# Substitutions in a minibinder against a probable molybdenum cofactor guanylyltransferase

The starting design is a 79-residue minibinder that sets four strands, their loops and a helix against a probable molybdenum cofactor guanylyltransferase from Sphingobacteriaceae. However plausible, the structures and binding effects described here are computed, not measured.

Target sequence: MDRPLKGLVLAGGRSTRMSVSKAEMVWHGKEQQYYLADLLKSCCGDVFISCRREQVNRINPDYQTIPDQYVNAGPLEAILTAFQKYPATAWMVIACDLPLMDLQTLKFLKKERDELKIATVFENQEDGLPEPLIGIWEPESYELLKMYQQKEHLSLRKILIKHGAKIIKAPETDALMNANTPEDAKRIAEVLSEKASFNR

Starting design: MSYEVKVEGLIVNYELLIAIITLKNDKGEHFWAFLIISPEGEIMGSLNDENGKEIDSDELVEVLEKEALKLWKEYMASQ

The binder covers two stretches of the target, roughly Thr16 to Gly29 and Ala179 to Ser193. Its first three strands lay mostly hydrophobic side chains on target Trp27, the loop around Asn180 and the helix that follows. Its own helix rests against target Arg17 and Met18.

(1) Versus the running best, here the starting design, Phe34His is predicted to bind worse. On the binder's third strand, Phe34 lies among target Trp27, Ala179, Ala185 and Ile188, bridging both stretches. The smaller, more polar histidine probably suits this nonpolar patch poorly, although the mutant cannot be placed reliably enough to show its contacts. Phe34 stays.

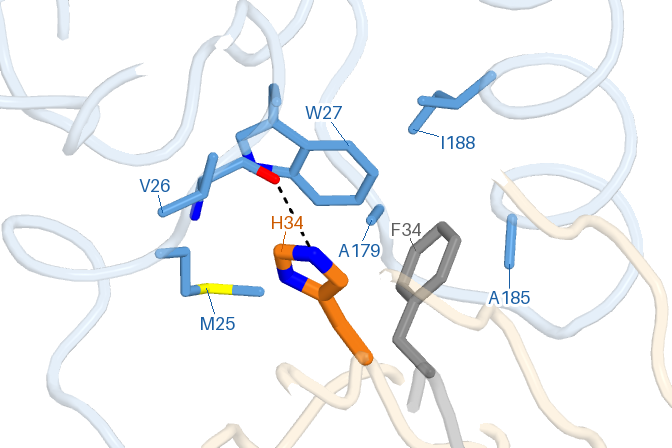
Phe34His, with the old side chain in gray, the new one in orange and target residues, including Trp27, Ala179, Ala185 and Ile188, in blue. These views use one predicted model apiece and draw its polar contacts as dashes; some don't hold up in repeat predictions, and the text doesn't count them.

(2) In the Tyr14Thr mutant, the binder's predicted hold on the target is weaker. Tyr14 reaches from a binder loop to target His28 and Gly29. The mutant's position on the target is uncertain, but threonine may be too short to cover the surface that the flat ring does. Tyr14 is retained.

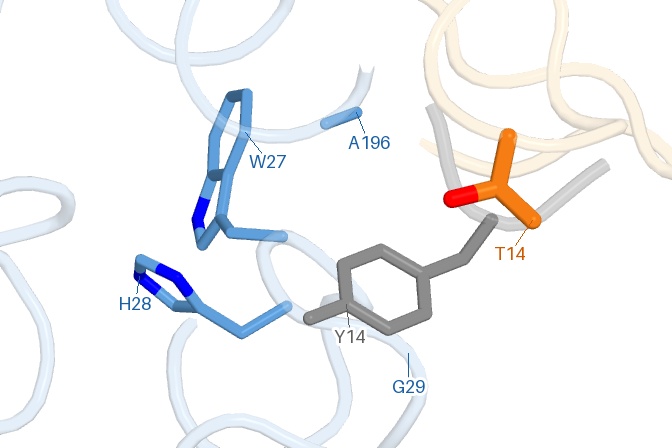
Tyr14Thr beside target Trp27, His28, Gly29 and Ala196.

(3) The modelled complex between the target and the Asn13Val mutant is far tighter than that of the running best. Asn13, on the binder's first strand, hydrogen-bonds to the backbone of target Trp27, whereas valine rests against target Leu192 and Ser193. Nearby, binder Glu8 trades its salt bridge with target Lys186 for a backbone hydrogen bond, and the backbone of binder Val12 bonds to target Ser193. A compact, nonpolar residue that favors strands plausibly seats this edge better against the target helix. Asn13Val is carried forward.

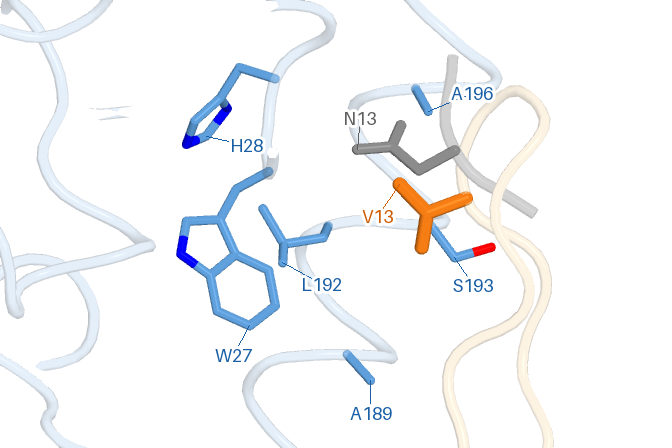
Asn13Val among target residues including Trp27, Leu192 and Ser193.

(4) Carrying Trp32Leu, the binder forms a predicted interaction with the target that is far weaker than that of the running best. Trp32, on the third strand, spreads across target Ala179, Asn180, Thr181, Pro182 and Ala185. No dependable arrangement emerges for the mutant, but leucine presumably cannot span this loop and helix junction as the broad indole ring does. Trp32 stays.

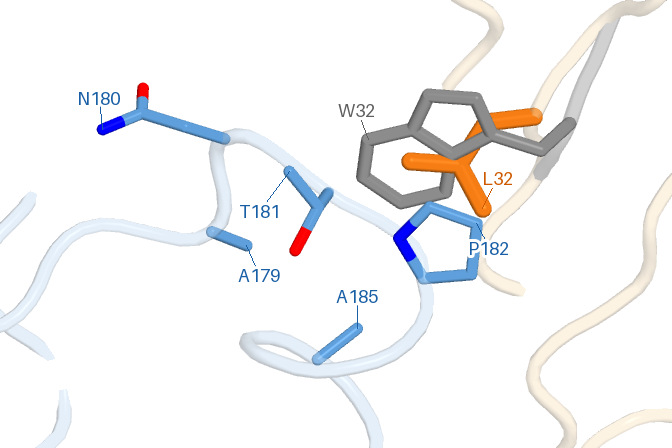
Trp32Leu, laid onto the earlier design's pose, with target Ala179 to Pro182 and Ala185.

(5) The Ile36Gln mutant looks, in the prediction, like a better binder than the running best. Ile36, on the third strand, touches target Met25 and Trp27. Glutamine keeps those contacts, adds target Val26 and hydrogen-bonds to its backbone. The backbone bonds made by binder Glu8 and Val12 disappear, but pairing with the target's loop backbone seems to outweigh that loss. Gln36 joins Val13 in the running best.

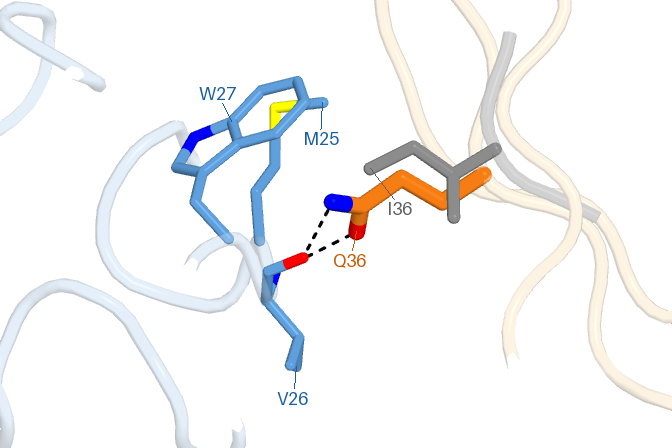
Ile36Gln beside target Met25, Val26 and Trp27.

(6) If the binder acquires Ile20Val, the complex is expected to be about as stable as before. From the second strand, either side chain reaches target Pro182, Ala185 and Lys186, and in the mutant binder Thr22 also meets Pro182. Isoleucine's extra carbon appears dispensable, but with no clear gain the running best keeps Ile20.

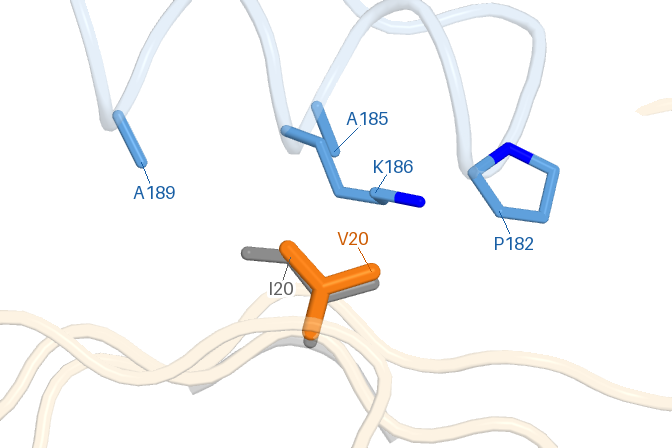
Ile20Val facing target Pro182, Ala185, Lys186 and Ala189.

(7) Versus the running best, Val13Phe is computed to bind worse. The ring keeps valine's contact with target Leu192 and extends to Trp27 and Ala196. However, binder Tyr14 leaves target His28 and Gly29, and binder Gly45 loses its backbone hydrogen bond to target Ser19. The added bulk probably displaces neighbors that contribute more than it does. Val13 remains.

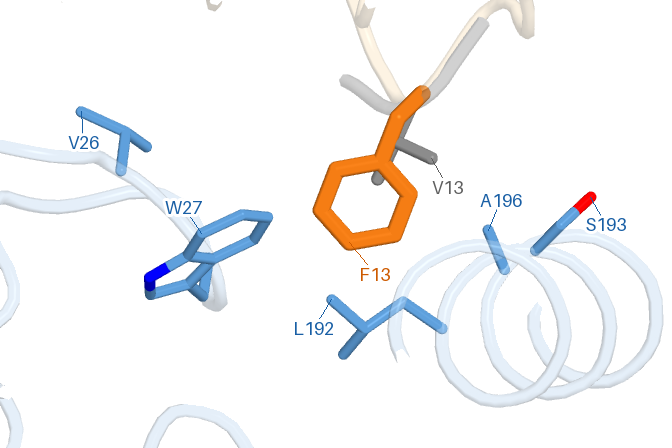
Val13Phe among target residues including Trp27, Leu192 and Ala196.

(8) In the mutant combining Gln36Leu and Asp58Glu, the binder's modelled hold on the target is weaker. Leucine still covers target Met25 to Trp27 but cannot hydrogen-bond to the Val26 backbone. On the binder helix, Asp58 makes a salt bridge and a backbone hydrogen bond with target Arg17, whereas glutamate merely leans on it. Either loss could matter, and this mutant cannot separate them. Neither substitution is kept.

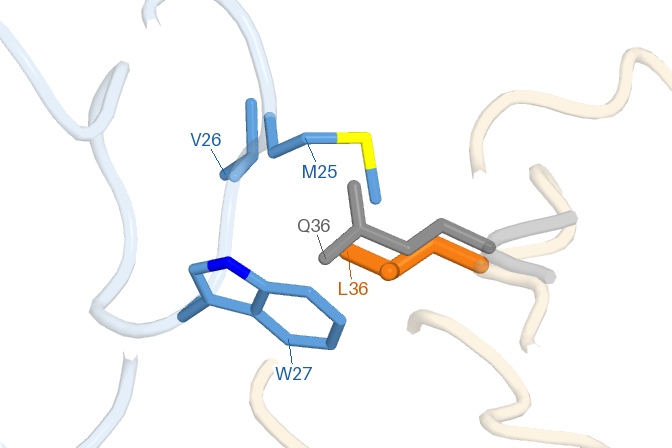
Gln36Leu beside target Met25, Val26 and Trp27.

(9) The complex between the target and the Glu8Gln mutant is predicted to be about as tight as that of the running best. Glu8, on the first strand, forms a salt bridge with target Lys186, and glutamine keeps the contact without the charge. The pairing seems to add little, as is common where water competes for charged groups. Glu8 stays.

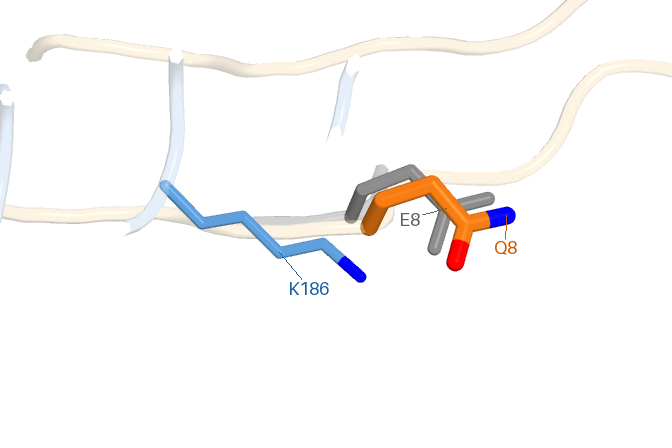
Glu8Gln next to target Lys186.

(10) Carrying Ile20Gly, the binder forms a computed interaction that is far weaker than that of the running best. Where isoleucine covers target Pro182, Ala185 and Lys186, glycine only grazes Ala185, and the bond from binder Gly45 to target Ser19 is lost. Since valine is tolerated here, removing the whole side chain probably opens a gap and may also loosen the strand. The substitution is dropped.

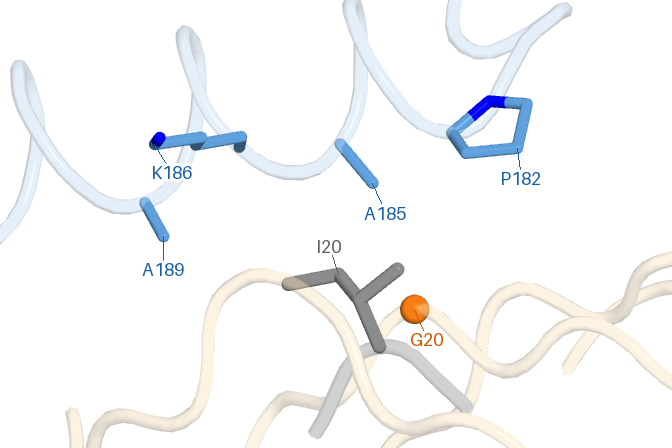
Ile20Gly facing target Pro182, Ala185, Lys186 and Ala189.

(11) As modelled, the Leu47Ile mutant looks like neither a better nor a worse binder than the running best. On the fourth strand, Leu47 hardly reaches target Met18, while isoleucine makes fuller contact. The backbone bonds of binder Glu8 and Val12 also return, and binder Ile11 leaves target Ser193. The added contacts bring no evident benefit, and Leu47 remains.

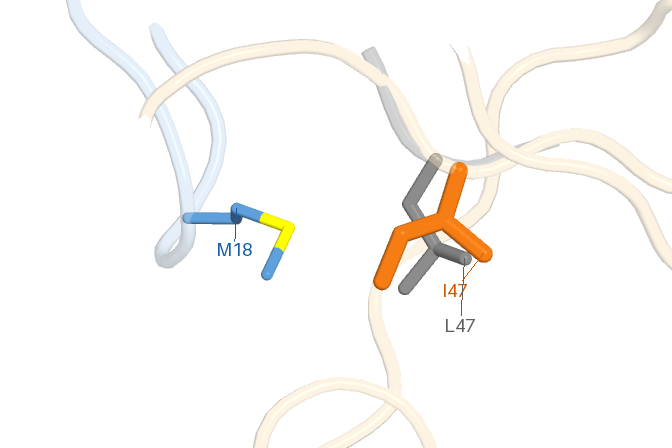
Leu47Ile next to target Met18.

(12) If the binder acquires Lys6Glu and Asp58Glu, the complex is expected to remain about as stable. Position 6, on the first strand, has no lasting contact with the target with either charge. Glu58 again touches target Arg17 without aspartate's salt bridge or backbone bond, suggesting that those are not essential, unless the charge reversal compensates. Neither substitution is carried forward.

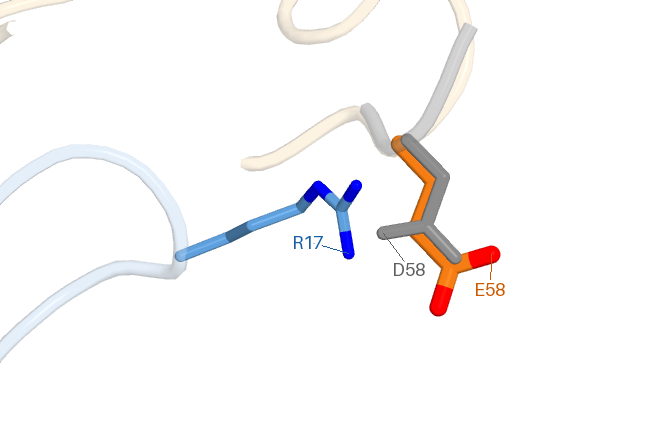
Asp58Glu next to target Arg17.

(13) Versus the running best, the mutant with Gln36Ile and Met44Asn is predicted to bind worse. Restoring isoleucine removes the contact and hydrogen bond with target Val26. On the fourth strand, Asn44 keeps methionine's contact with target Val20 and adds a hydrogen bond to its backbone. Mutant 5 already places isoleucine below glutamine, so position 36 is the likely cause, and the new bond does not rescue it. Both substitutions are dropped.

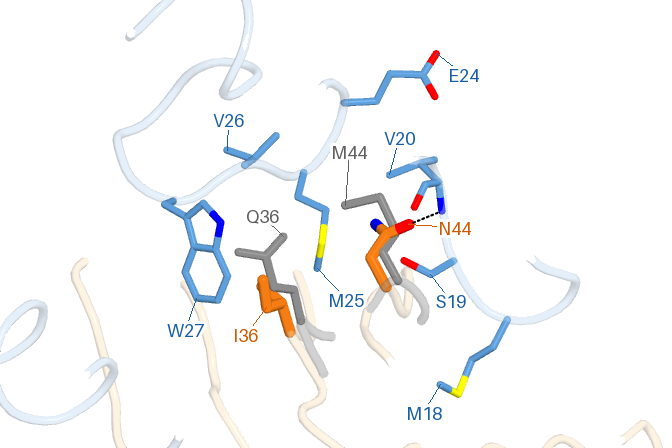
Gln36Ile and Met44Asn with target residues including Val20, Met25, Val26 and Trp27.

(14) In the mutant combining Glu54Asp and Glu65Asp, the binder's predicted hold is weaker. Glu54, in a binder loop, hydrogen-bonds to target Ser19, and Glu65, on the binder helix, forms a salt bridge with target Arg17. The aspartates only brush target Thr16 and Met18, respectively. With charge unchanged, shorter reach is a reasonable explanation, though neither substitution is tested alone. Both glutamates stay.

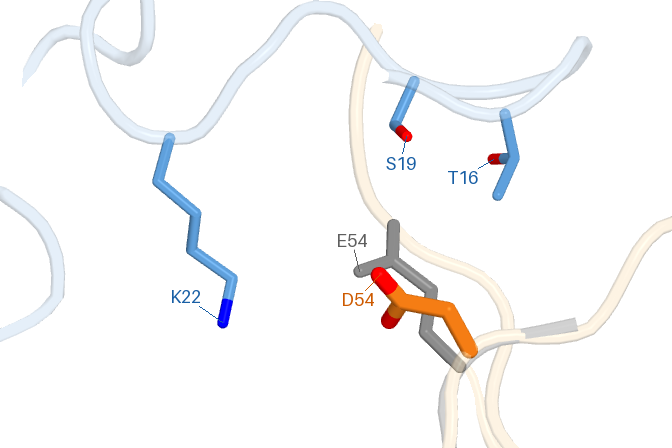
Glu54Asp near target Thr16, Ser19 and Lys22.

(15) The computed complex between the target and the Gln36Leu mutant is less tight than that of the running best. Leucine touches target Met25, Val26 and Trp27 just as glutamine does, but lacks the hydrogen bond to the Val26 backbone. This substitution could therefore account for mutant 8 on its own. Both nonpolar residues tried here trail glutamine, which points to the amide as the useful feature. Gln36 is retained.

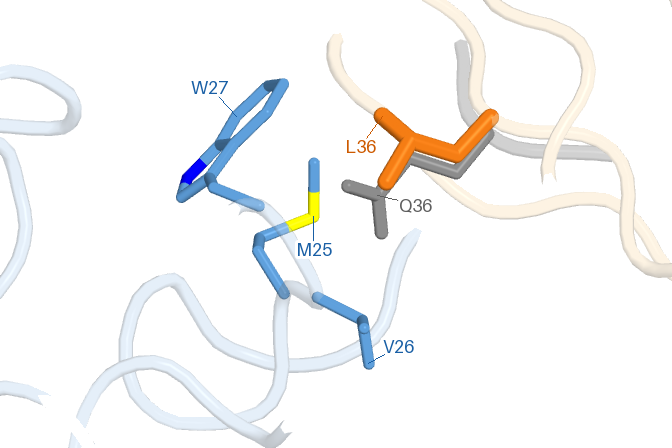
Gln36Leu with target Met25, Val26 and Trp27.

(16) Carrying Ile11Val and Ile20Val, the binder forms a predicted interaction that is stronger than that of the running best. Val11, on the first strand, keeps isoleucine's contacts with target Ala189 and Ser193, and binder Val20 keeps those with target Pro182, Ala185 and Lys186. Binder Thr22 and Asp58 gain packing against target Pro182 and Arg17, respectively. Ile20Val alone is neutral, so the gain presumably comes from Ile11Val or from the combination. Smaller side chains may let the strands settle against the target helix, but the contacts do not clearly explain the result. Both substitutions are kept.

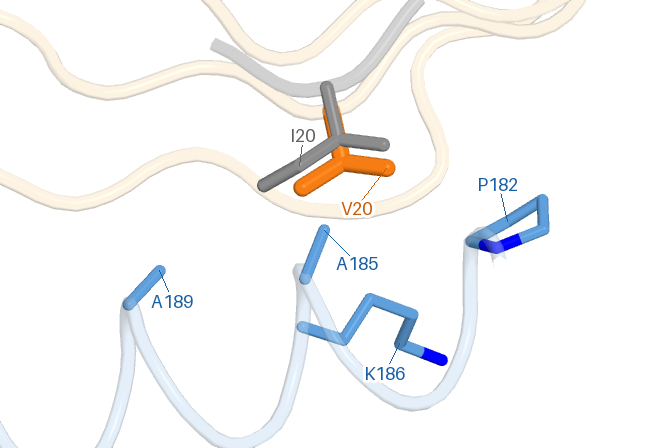
Ile20Val with target Pro182, Ala185, Lys186 and Ala189.

(17) The Asp56Ile mutant looks, by computation, like neither a better nor a worse binder than the running best. Asp56 sits in a binder loop at the fringe of target Arg17, and isoleucine makes no persistent contact. Binder Asp58 and Leu64 lose packing against target Arg17 and Met18, respectively, at no apparent cost. The position seems peripheral, and Asp56 stays.

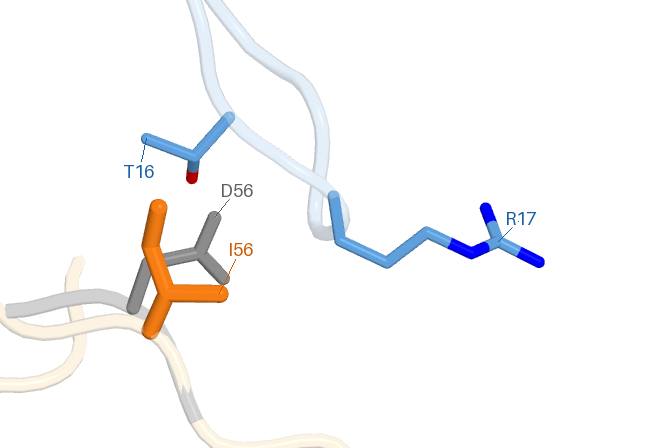
Asp56Ile near target Thr16 and Arg17.

The best design overall is mutant 16, which differs from the start by Ile11Val, Asn13Val, Ile20Val and Ile36Gln. It is predicted to bind far better than the starting design, and its interface is modelled with confidence.

Final design: MSYEVKVEGLVVVYELLIAVITLKNDKGEHFWAFLQISPEGEIMGSLNDENGKEIDSDELVEVLEKEALKLWKEYMASQ

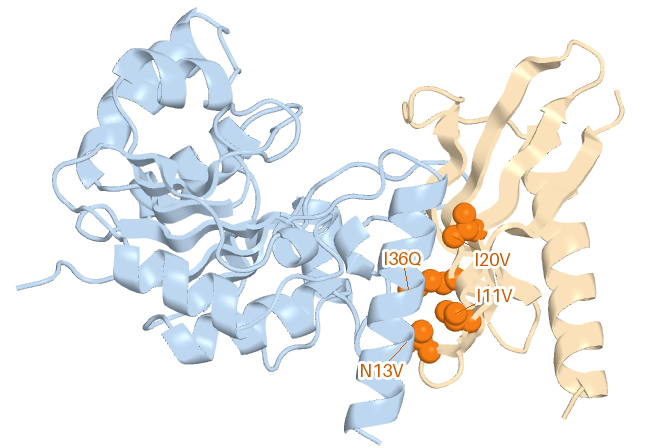
The whole final complex, with the target in pale blue, the binder in pale orange and the side chains that differ from the start as orange spheres.

Against this target, the predictions favor a largely hydrophobic sheet with aromatic anchors. Binder Trp32 covers target Ala179 to Pro182, binder Phe34 fills the patch between target Trp27 and Ile188, and binder Tyr14 lies over target His28 and Gly29. Facing the target helix, they favor compact, branched, nonpolar side chains at binder positions 11, 13 and 20, with the clearest case for valine at 13. At position 36 they favor glutamine, which can both lie along the target loop and hydrogen-bond to its backbone at Val26.

The predictions disfavor shrinking the aromatic anchors, especially Trp32, removing the side chain at binder position 20, placing asparagine or bulky phenylalanine at 13, putting isoleucine or leucine at 36, and shortening Glu54 and Glu65 together. They are largely indifferent to the substitutions tried at binder positions 6, 8, 47, 56 and 58, which suggests that close fit across the sheet and a well-placed hydrogen bond matter more than most individual charges around its rim.